The target is a protein containing a carboxymuconolactone decarboxylase-like domain. The site is mostly helical, with a greasy patch around a phenylalanine and charged and polar residues along its edges.

Target sequence: MESLKEISPDFARYLIEFPFGDIYARPGLDLRQREIATIAALTALGNARPQLEVHIAAGLNVGLSQQEIIEIVMQMAVYAGFPAAINGLNAAKTVFDRHPTS

The starting design is an 80-residue minibinder: PSEEEIEVELLDDILTILSKIADKLLREVGGDEEKRRKIEEIMDEAKDEKDEIIREKRDLSIDEHIALLVKFLSKLSSVQ

This is the structural model for those sequences.
């Protein structure tokens, strides 16, 4: 179960305020572009699968297609290696199974 | 602070972030009454969802809070 809120309510608040209240709210990139960059970064990190799944779902919500998300993740094989890209594709499949195409 | 109080604070913070973005969109859409009404409806929906979460005493994970926030950010962005 998540215990982050119990351990540090302030950190839980900062996780919402700074990325979304401050960074995502800046002009220059729209929400689609923000999610493209975020999915790429989390895929390349390779150790943030829960956050990657949240942001793949967010990408679908802001208008990225499943094909676009696959392309984003596949591109990370170039920069972060095939294991990170494979893990990212597996995370994407998990999210797509919860969000069937209509 | 209790778990319920922390949950209320995080939901209030989400509404504050959404309100900041909604205010920016309202300035951009100007007098377009249809778009203004859609933005206001989205904000009312977000408030209703907060009230339901509190009433049901749900304890959302941080990932669920992010998903909730992104859901409504997406709705707001689609008005343009």
């Amino acid at each position: 179960m998540e215990s982050l809120k119990e351990i540090s309510p302030d950190f839980a608040r900062y996780l919402i305020e700074f990325p979304f209240g401050d960074i995502y709210a800046r002009p220059g990139l729209d929400l689609r572009q923000r999610e493209i960059a975020t999915i790429a970064a989390l895929t390349a990190l390779g150790n943030a699968r829960p956050q990657l799944e949240v942001h793949i779902a967010a990408g679908l919500n802001v208008g990225l297609s499943q094909q676009e998300i696959i392309e984003i993740v596949m591109q990370m094989a170039v920069y972060a290696g095939f294991p990170a890209a494979i893990n990212g594709l597996n995370a994407a499949k998990t999210v797509f199974d919860r969000h069937p195409t209509s | 602070p209790s778990e319920e109080e922390i949950e209320v604070e995080l939901l209030d913070d989400i509404l504050t972030i959404l309100s900041k973005i909604a205010d920016k969109l309202l300035r951009e859409v100007g007098g377009d009454e249809e778009k203004r009404r859609k933005i206001e409806e989205i904000m009312d929906e977000a408030k209703d969802e907060k009230d339901e979460i509190i009433r049901e005493k749900r304890d959302l994970s941080i990932d669920e809070h992010i998903a909730l926030l992104v859901k409504f950010l997406s709705k707001l962005s689609s008005v343009q």

All structures and binding outcomes here are computed, not measured.

The binder meets the site mainly through helices 1 and 3. Helix 1 runs from the target's Lys5 to its Asp22, while helix 3 covers the target's Phe20, Val54 and Ala58. Each mutant is built on the baseline, the best design up to that point, and compared with it.

Does pairing I14M with L69M hurt or help binding?

Result: Neither, by prediction. In helix 1, the binder's Ile14 rests against target Ile16, a contact methionine does not maintain. In helix 3, Met69 meets target Phe20 just as leucine does. The baseline stays.

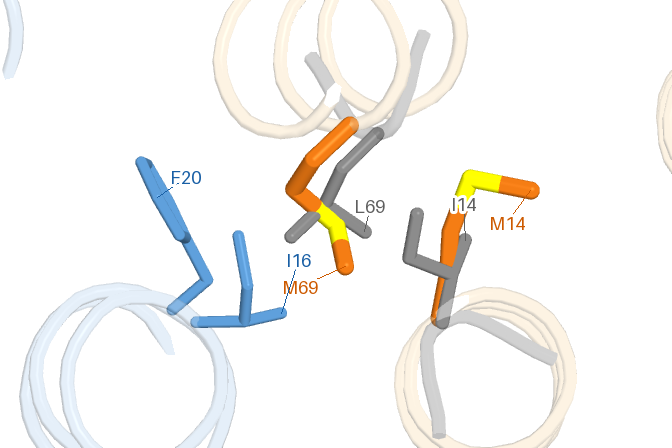
I14M and L69M near target Ile16 and Phe20, with old side chains gray, new ones orange and target residues blue. In every panel, a dashed line is a polar contact in that particular model; the text goes by what most predictions agree on, which may be fewer bonds.

Would D13E and D63F together strengthen the binder's grip?

Result: No, predicted binding stays roughly where it is. In helix 1, the binder's Glu13 loses aspartate's contact with target Arg13 and keeps a negative charge near target Glu17. In helix 3, Phe63 extends aspartate's contact with target Val54 to Pro50 and Gln51, but the pair brings no net gain.

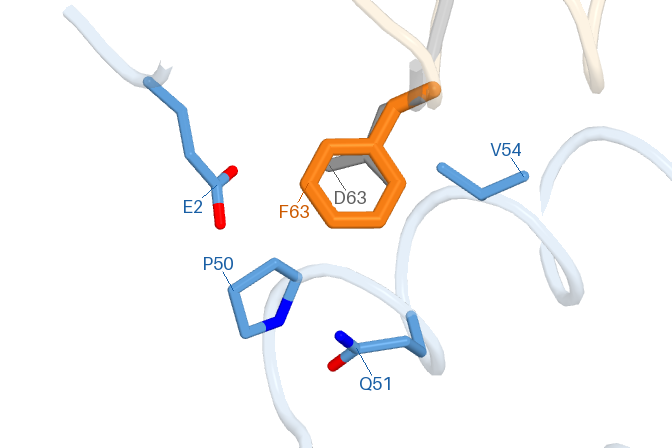
D63F with target Pro50, Gln51 and Val54.

Does V70L strengthen or weaken the complex?

Result: It strengthens the modelled complex and becomes the baseline. This helix 3 residue touches target Phe20 and Ala58 both before and after. Leucine is one carbon larger and probably fills that hydrophobic space better. The gain comes even though the binder's Ser74 loses its hydrogen bond to the backbone of target Asn61.

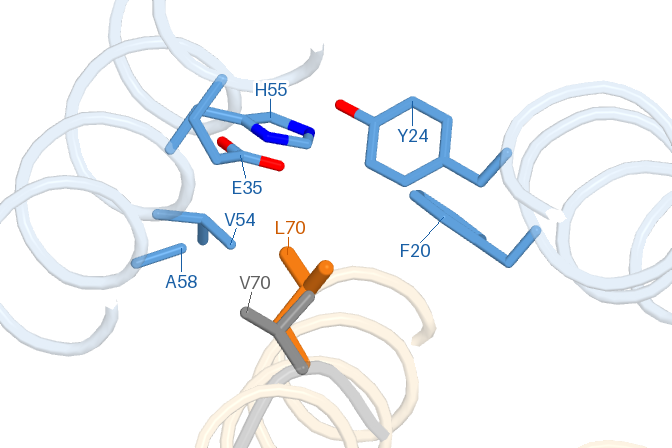
V70L among target Phe20, Tyr24, Val54 and Ala58.

Does the H65F mutant gain or lose affinity?

Result: Neither; predicted affinity is about the same. The binder's His65, in helix 3, only grazes target Lys5 and Ile16. Phenylalanine settles against both, and the binder's Leu10 and Ile14 also reach that isoleucine. These extra contacts bring no clear benefit, and histidine stays.

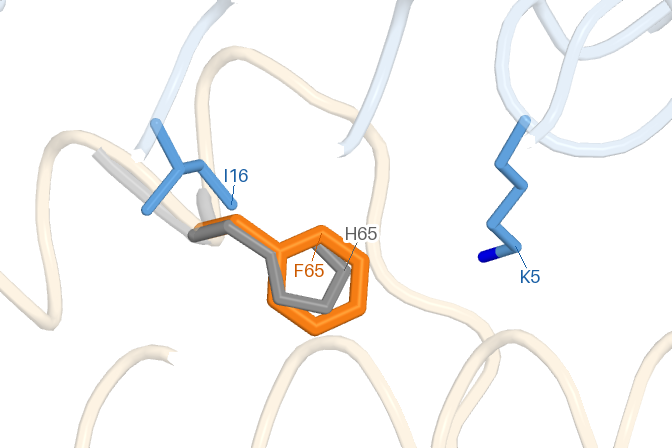
H65F beside target Lys5 and Ile16.

Which binds more tightly, the D59Y mutant or the baseline?

Result: Neither; the predictions look equivalent. In the loop before helix 3, the binder's Asp59 forms a salt bridge with target Lys5 but also lies near the like-charged target Glu6. Tyrosine merely brushes the lysine. Losing an attraction and a repulsion together may even out.

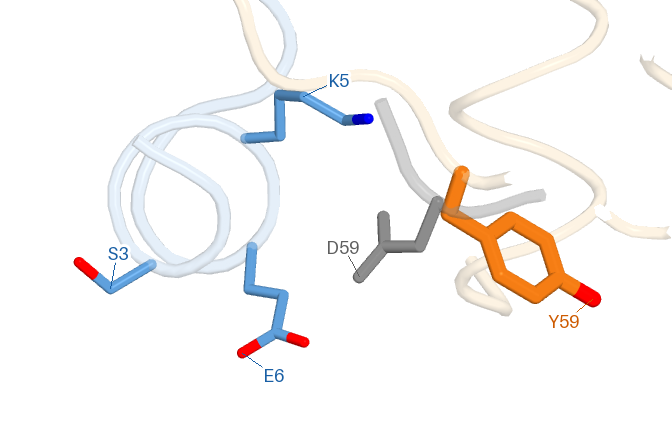
D59Y near target Lys5 and Glu6.

Does I21H hurt or help binding?

Result: It helps greatly in the prediction and is carried forward. The binder's Ile21, in helix 1, has no lasting contact with the target. Histidine hydrogen bonds to the backbone of target Phe20 and lies against target Tyr24 and Ala25. A ring with polar nitrogens can do both jobs, which likely explains the gain. Next door, the binder's Lys20 regains a hydrogen bond to the backbone of target Gly21 and a salt bridge with target Asp22.

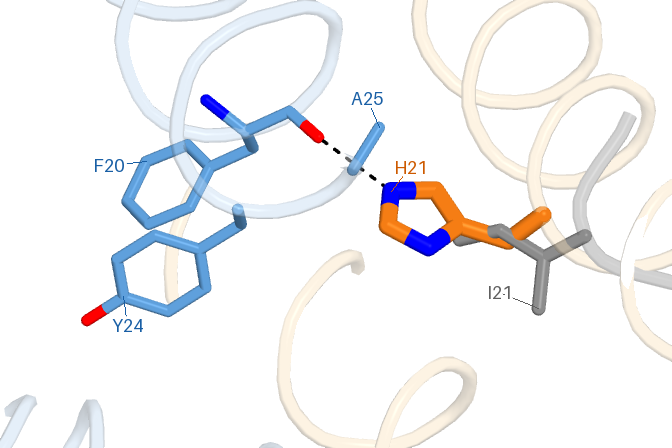
I21H with target Phe20, Tyr24 and Ala25.

Would E7Q with L69F tighten the grip?

Result: No, the predicted grip is far weaker. In helix 1, the binder's Gln7 lacks the charge for glutamate's salt bridge with target Lys5. Phe69 still touches target Phe20, but the binder's His21 loses contact with target Tyr24. The missing charge, the bulkier ring or both could be responsible.

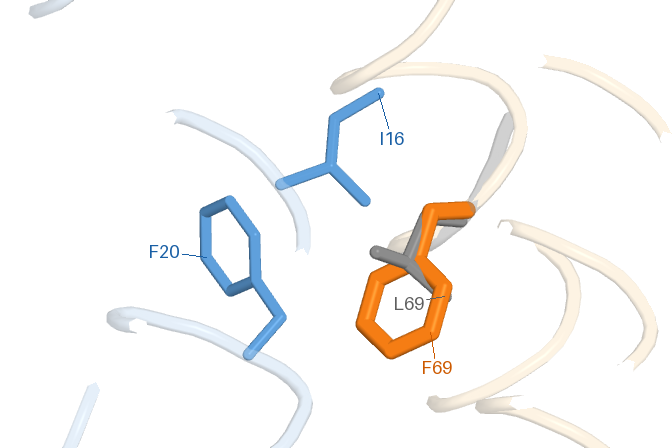
L69F near target Ile16 and Phe20.

Do E3A and L73F together strengthen or weaken the complex?

Result: They weaken the modelled complex sharply. Early in helix 1, the binder's Ala3 removes a like-charge pairing with target Glu6, along with most of that contact. In helix 3, Phe73 presses against target Tyr24 and Leu31, which leucine only skims. Both look helpful locally, yet the binder's Lys20 loses its polar links. The rigid ring may shift the helices, though its effect is not isolated.

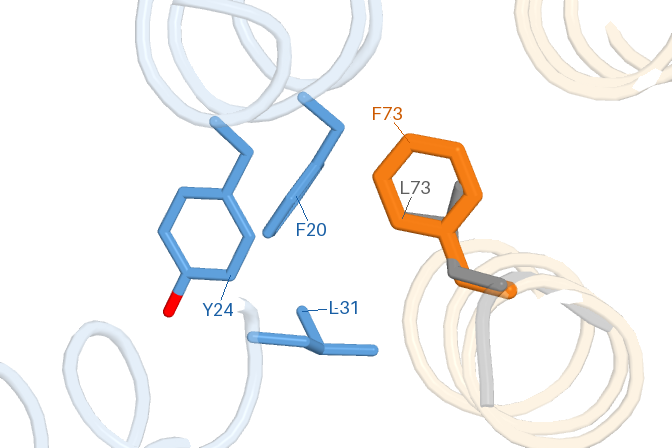
L73F with target Phe20, Tyr24 and Leu31.

Does the A67Y mutant gain or lose affinity?

Result: It loses predicted affinity. The binder's Ala67, in helix 3, lightly touches target Val54. Tyrosine reaches target Ala57 and hydrogen bonds to target Asn61, but the binder's Ile17 and His21 lose contact with target Phe20 and Tyr24, respectively. Making room for a large side chain may unsettle the fit elsewhere.

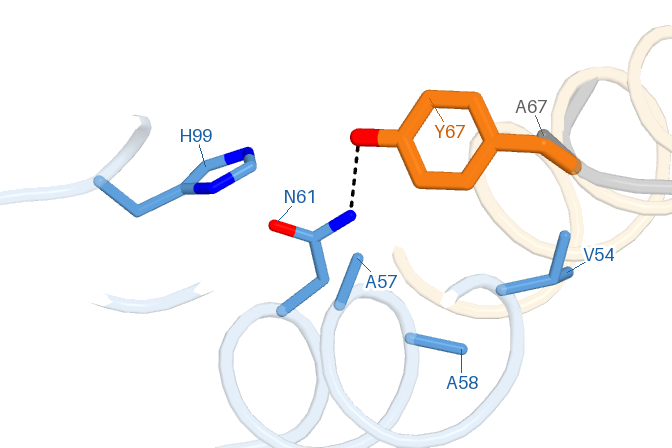
A67Y near target Val54, Ala57 and Asn61.

Between the D13T mutant and the baseline, which binds more tightly?

Result: Neither stands out in the prediction. The binder's Thr13 keeps aspartate's contact with target Glu17 while removing the like charge. That repulsion apparently costs little, and aspartate stays.

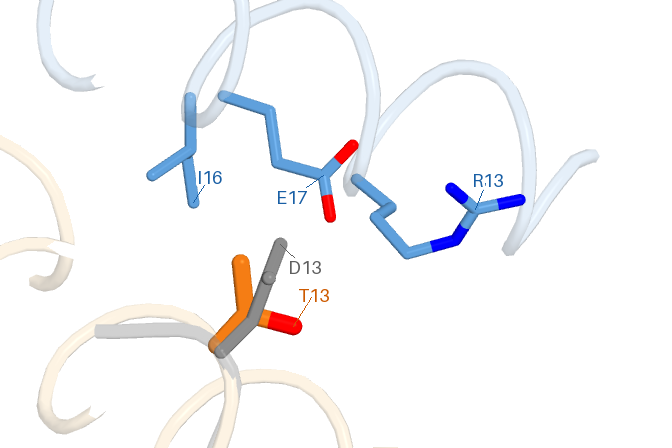
D13T beside target Arg13, Ile16 and Glu17.

Does K24Y hurt or help binding?

Result: It hurts predicted binding badly. The binder's Lys24, in helix 1, hydrogen bonds to the backbone of target Ala25, whereas tyrosine finds no stable partner. The binder's Lys20 also loses its links to target Gly21 and Asp22. A flexible, amine-tipped side chain seems better suited to holding this edge of the site.

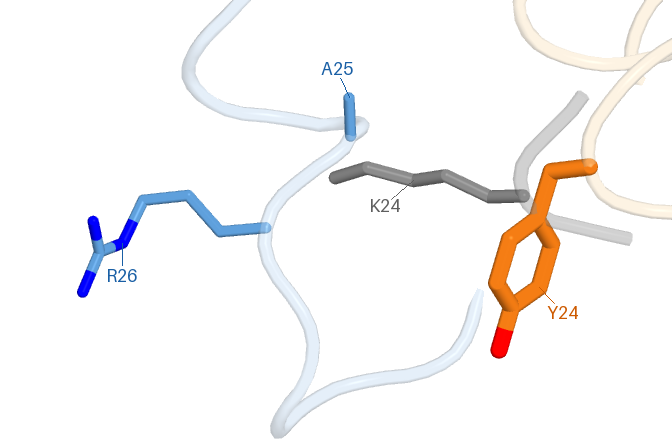
K24Y near target Ala25 and Arg26.

Would L10M and A67E strengthen the grip?

Result: No, they weaken the predicted grip. In helix 1, the binder's Met10 keeps leucine's contact with target Ala12 but trades Lys5 for Arg13. Glu67 puts a charge against the target's hydrophobic Val54. Either edit could be the cause, although the loss with tyrosine also suggests that position 67 prefers a small residue.

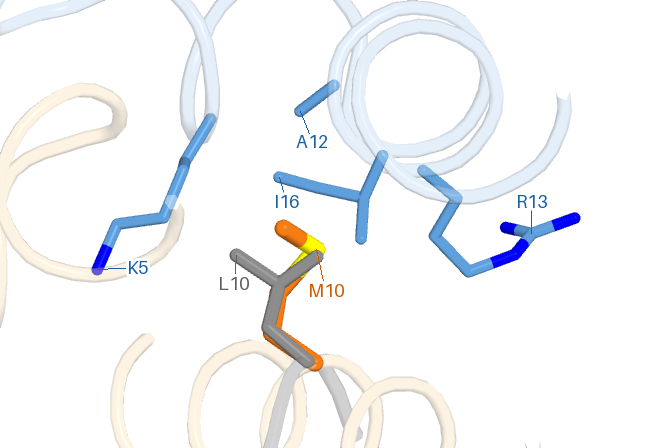
L10M with target Lys5, Ala12 and Arg13.

Does E7D strengthen or weaken the complex?

Result: It does neither in the model. The binder's Asp7 is shorter than glutamate but preserves the salt bridge with target Lys5, so either acid appears to serve. Glutamate stays.

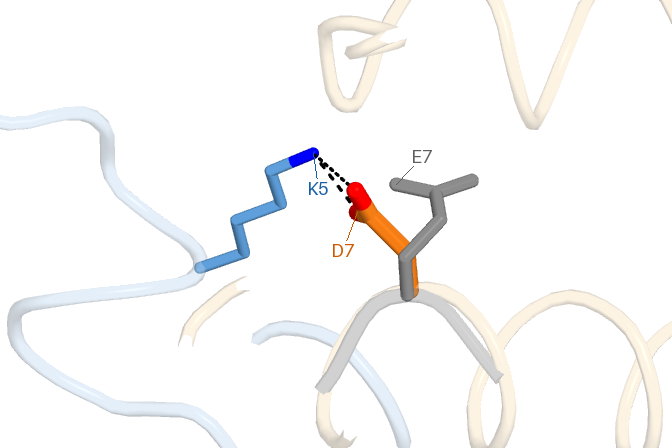
E7D with target Lys5.

With D63E and S74Q, does the binder gain or lose affinity?

Result: It loses a great deal of predicted affinity. In this baseline, the binder's Asp63 hydrogen bonds to target Gln51; glutamate gives that up and lies against target Val54. Further along helix 3, Gln74 touches target Val62 instead of serine's partner, Asn61, and the binder's Ser77 loses target Leu31. Both edits bring longer polar groups to hydrophobic surface, a plausible cost that cannot be assigned to either alone.

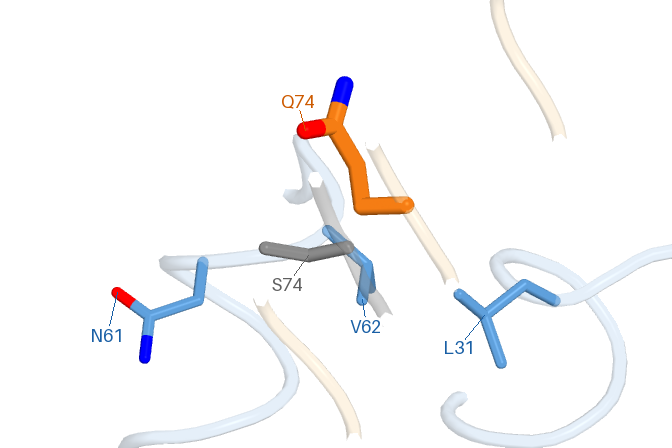
S74Q near target Leu31, Asn61 and Val62.

Is the S77Y mutant or the baseline the tighter binder?

Result: Neither; they are predicted to bind about equally. Near the end of helix 3, the binder's Ser77 already touches target Leu31. The much larger tyrosine finds no additional partner, and serine stays.

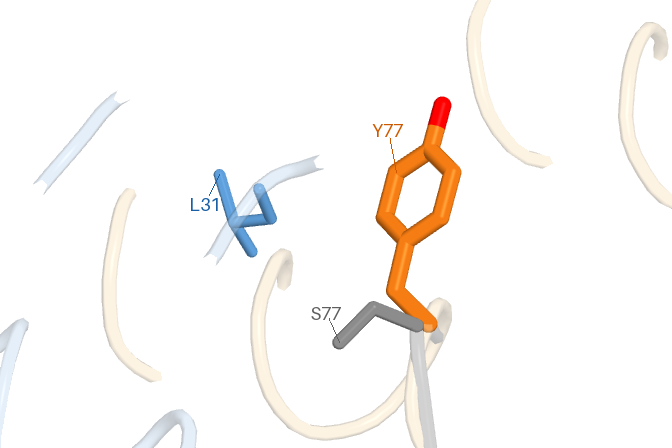
S77Y beside target Leu31.

Does L70F hurt or help binding?

Result: It hurts, according to the prediction. The binder's Phe70 keeps leucine's contacts with target Phe20 and Ala58 and adds target Tyr24, Glu35 and Val62. A longer list of neighbours need not mean a better fit. Since leucine outperforms both valine and phenylalanine, the ring probably overfills this space.

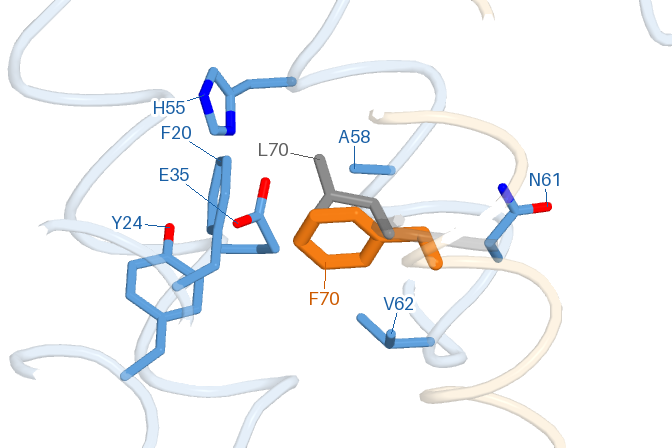
L70F among target Phe20, Tyr24, Glu35, Ala58 and Val62.

Would K20I strengthen the grip?

Result: No, expected binding hardly moves. The binder's Ile20 gives up lysine's hydrogen bond to target Gly21 and salt bridge with target Asp22, and only brushes target Gly21 and Ala25. The contacts do not explain this tolerance, but it suggests that losing those links does not by itself account for the earlier large drops. Lysine stays.

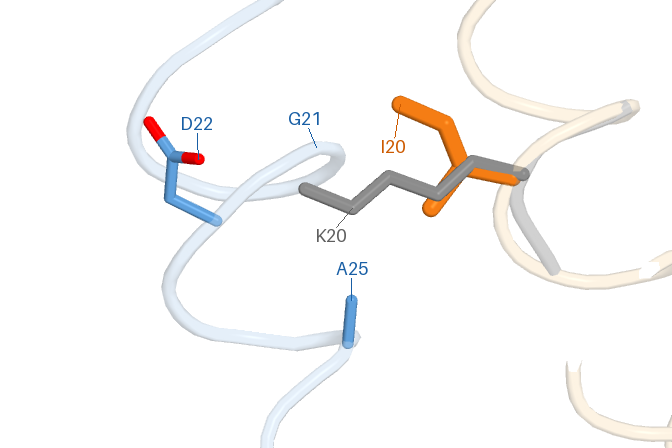
K20I near target Gly21, Asp22 and Ala25.

Do D63L and L73M together strengthen or weaken the complex?

Result: They strengthen the modelled complex, and both are kept. The binder's Leu63 exchanges aspartate's hydrogen bond to target Gln51 for close contact with target Pro50, Gln51 and Val54. Met73 nestles against target Tyr24 and Leu31, which leucine hardly reaches. Phenylalanine makes similar contacts at each position in mutants that do not improve, so these more adaptable side chains may fit better. Neither edit is tested alone.

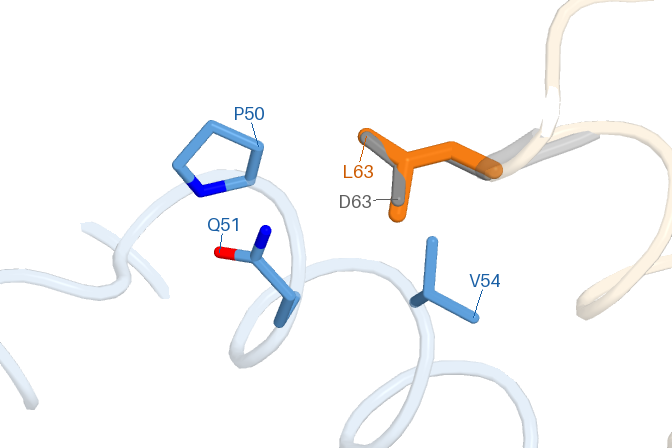
D63L with target Pro50, Gln51 and Val54.

The best design overall carries I21H, D63L, V70L and L73M. It is predicted to bind far better than the starting design, with a confidently modelled interface.

Final sequence: PSEEEIEVELLDDILTILSKHADKLLREVGGDEEKRRKIEEIMDEAKDEKDEIIREKRDLSILEHIALLLKFMSKLSSVQ

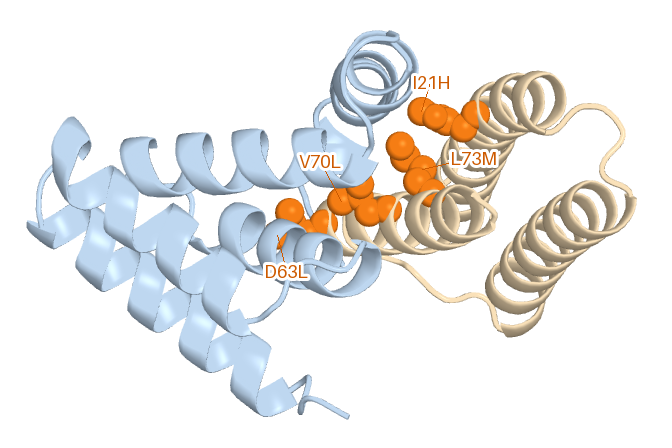
The final complex, with the target pale blue, the binder pale orange and side chains that differ from the start shown as orange spheres.

The predictions favor a binder that lays medium-sized hydrophobic side chains from helix 3 across the target's greasy patch. Ile66, Leu69 and Leu70 gather around target Phe20, with leucine the best size tried at 70. As a pair, Leu63 and Met73 extend that coverage to target Val54 and Leu31. On helix 1, the predictions favor hydrogen bonds to the target's backbone: His21 reaching target Phe20 and Lys24 reaching target Ala25. At the other end, the binder's Leu10 and Ile62 sit against target Ala12, and an acid at binder position 7 pairs with target Lys5.

Binder positions 13, 20, 59, 65 and 77 tolerate the substitutions tried. The predictions argue against aromatic rings at 24, 67 and 70. Less certainly, because those edits come in pairs, they also discourage phenylalanine at 69 and 73 and longer polar side chains at 63, 67 and 74.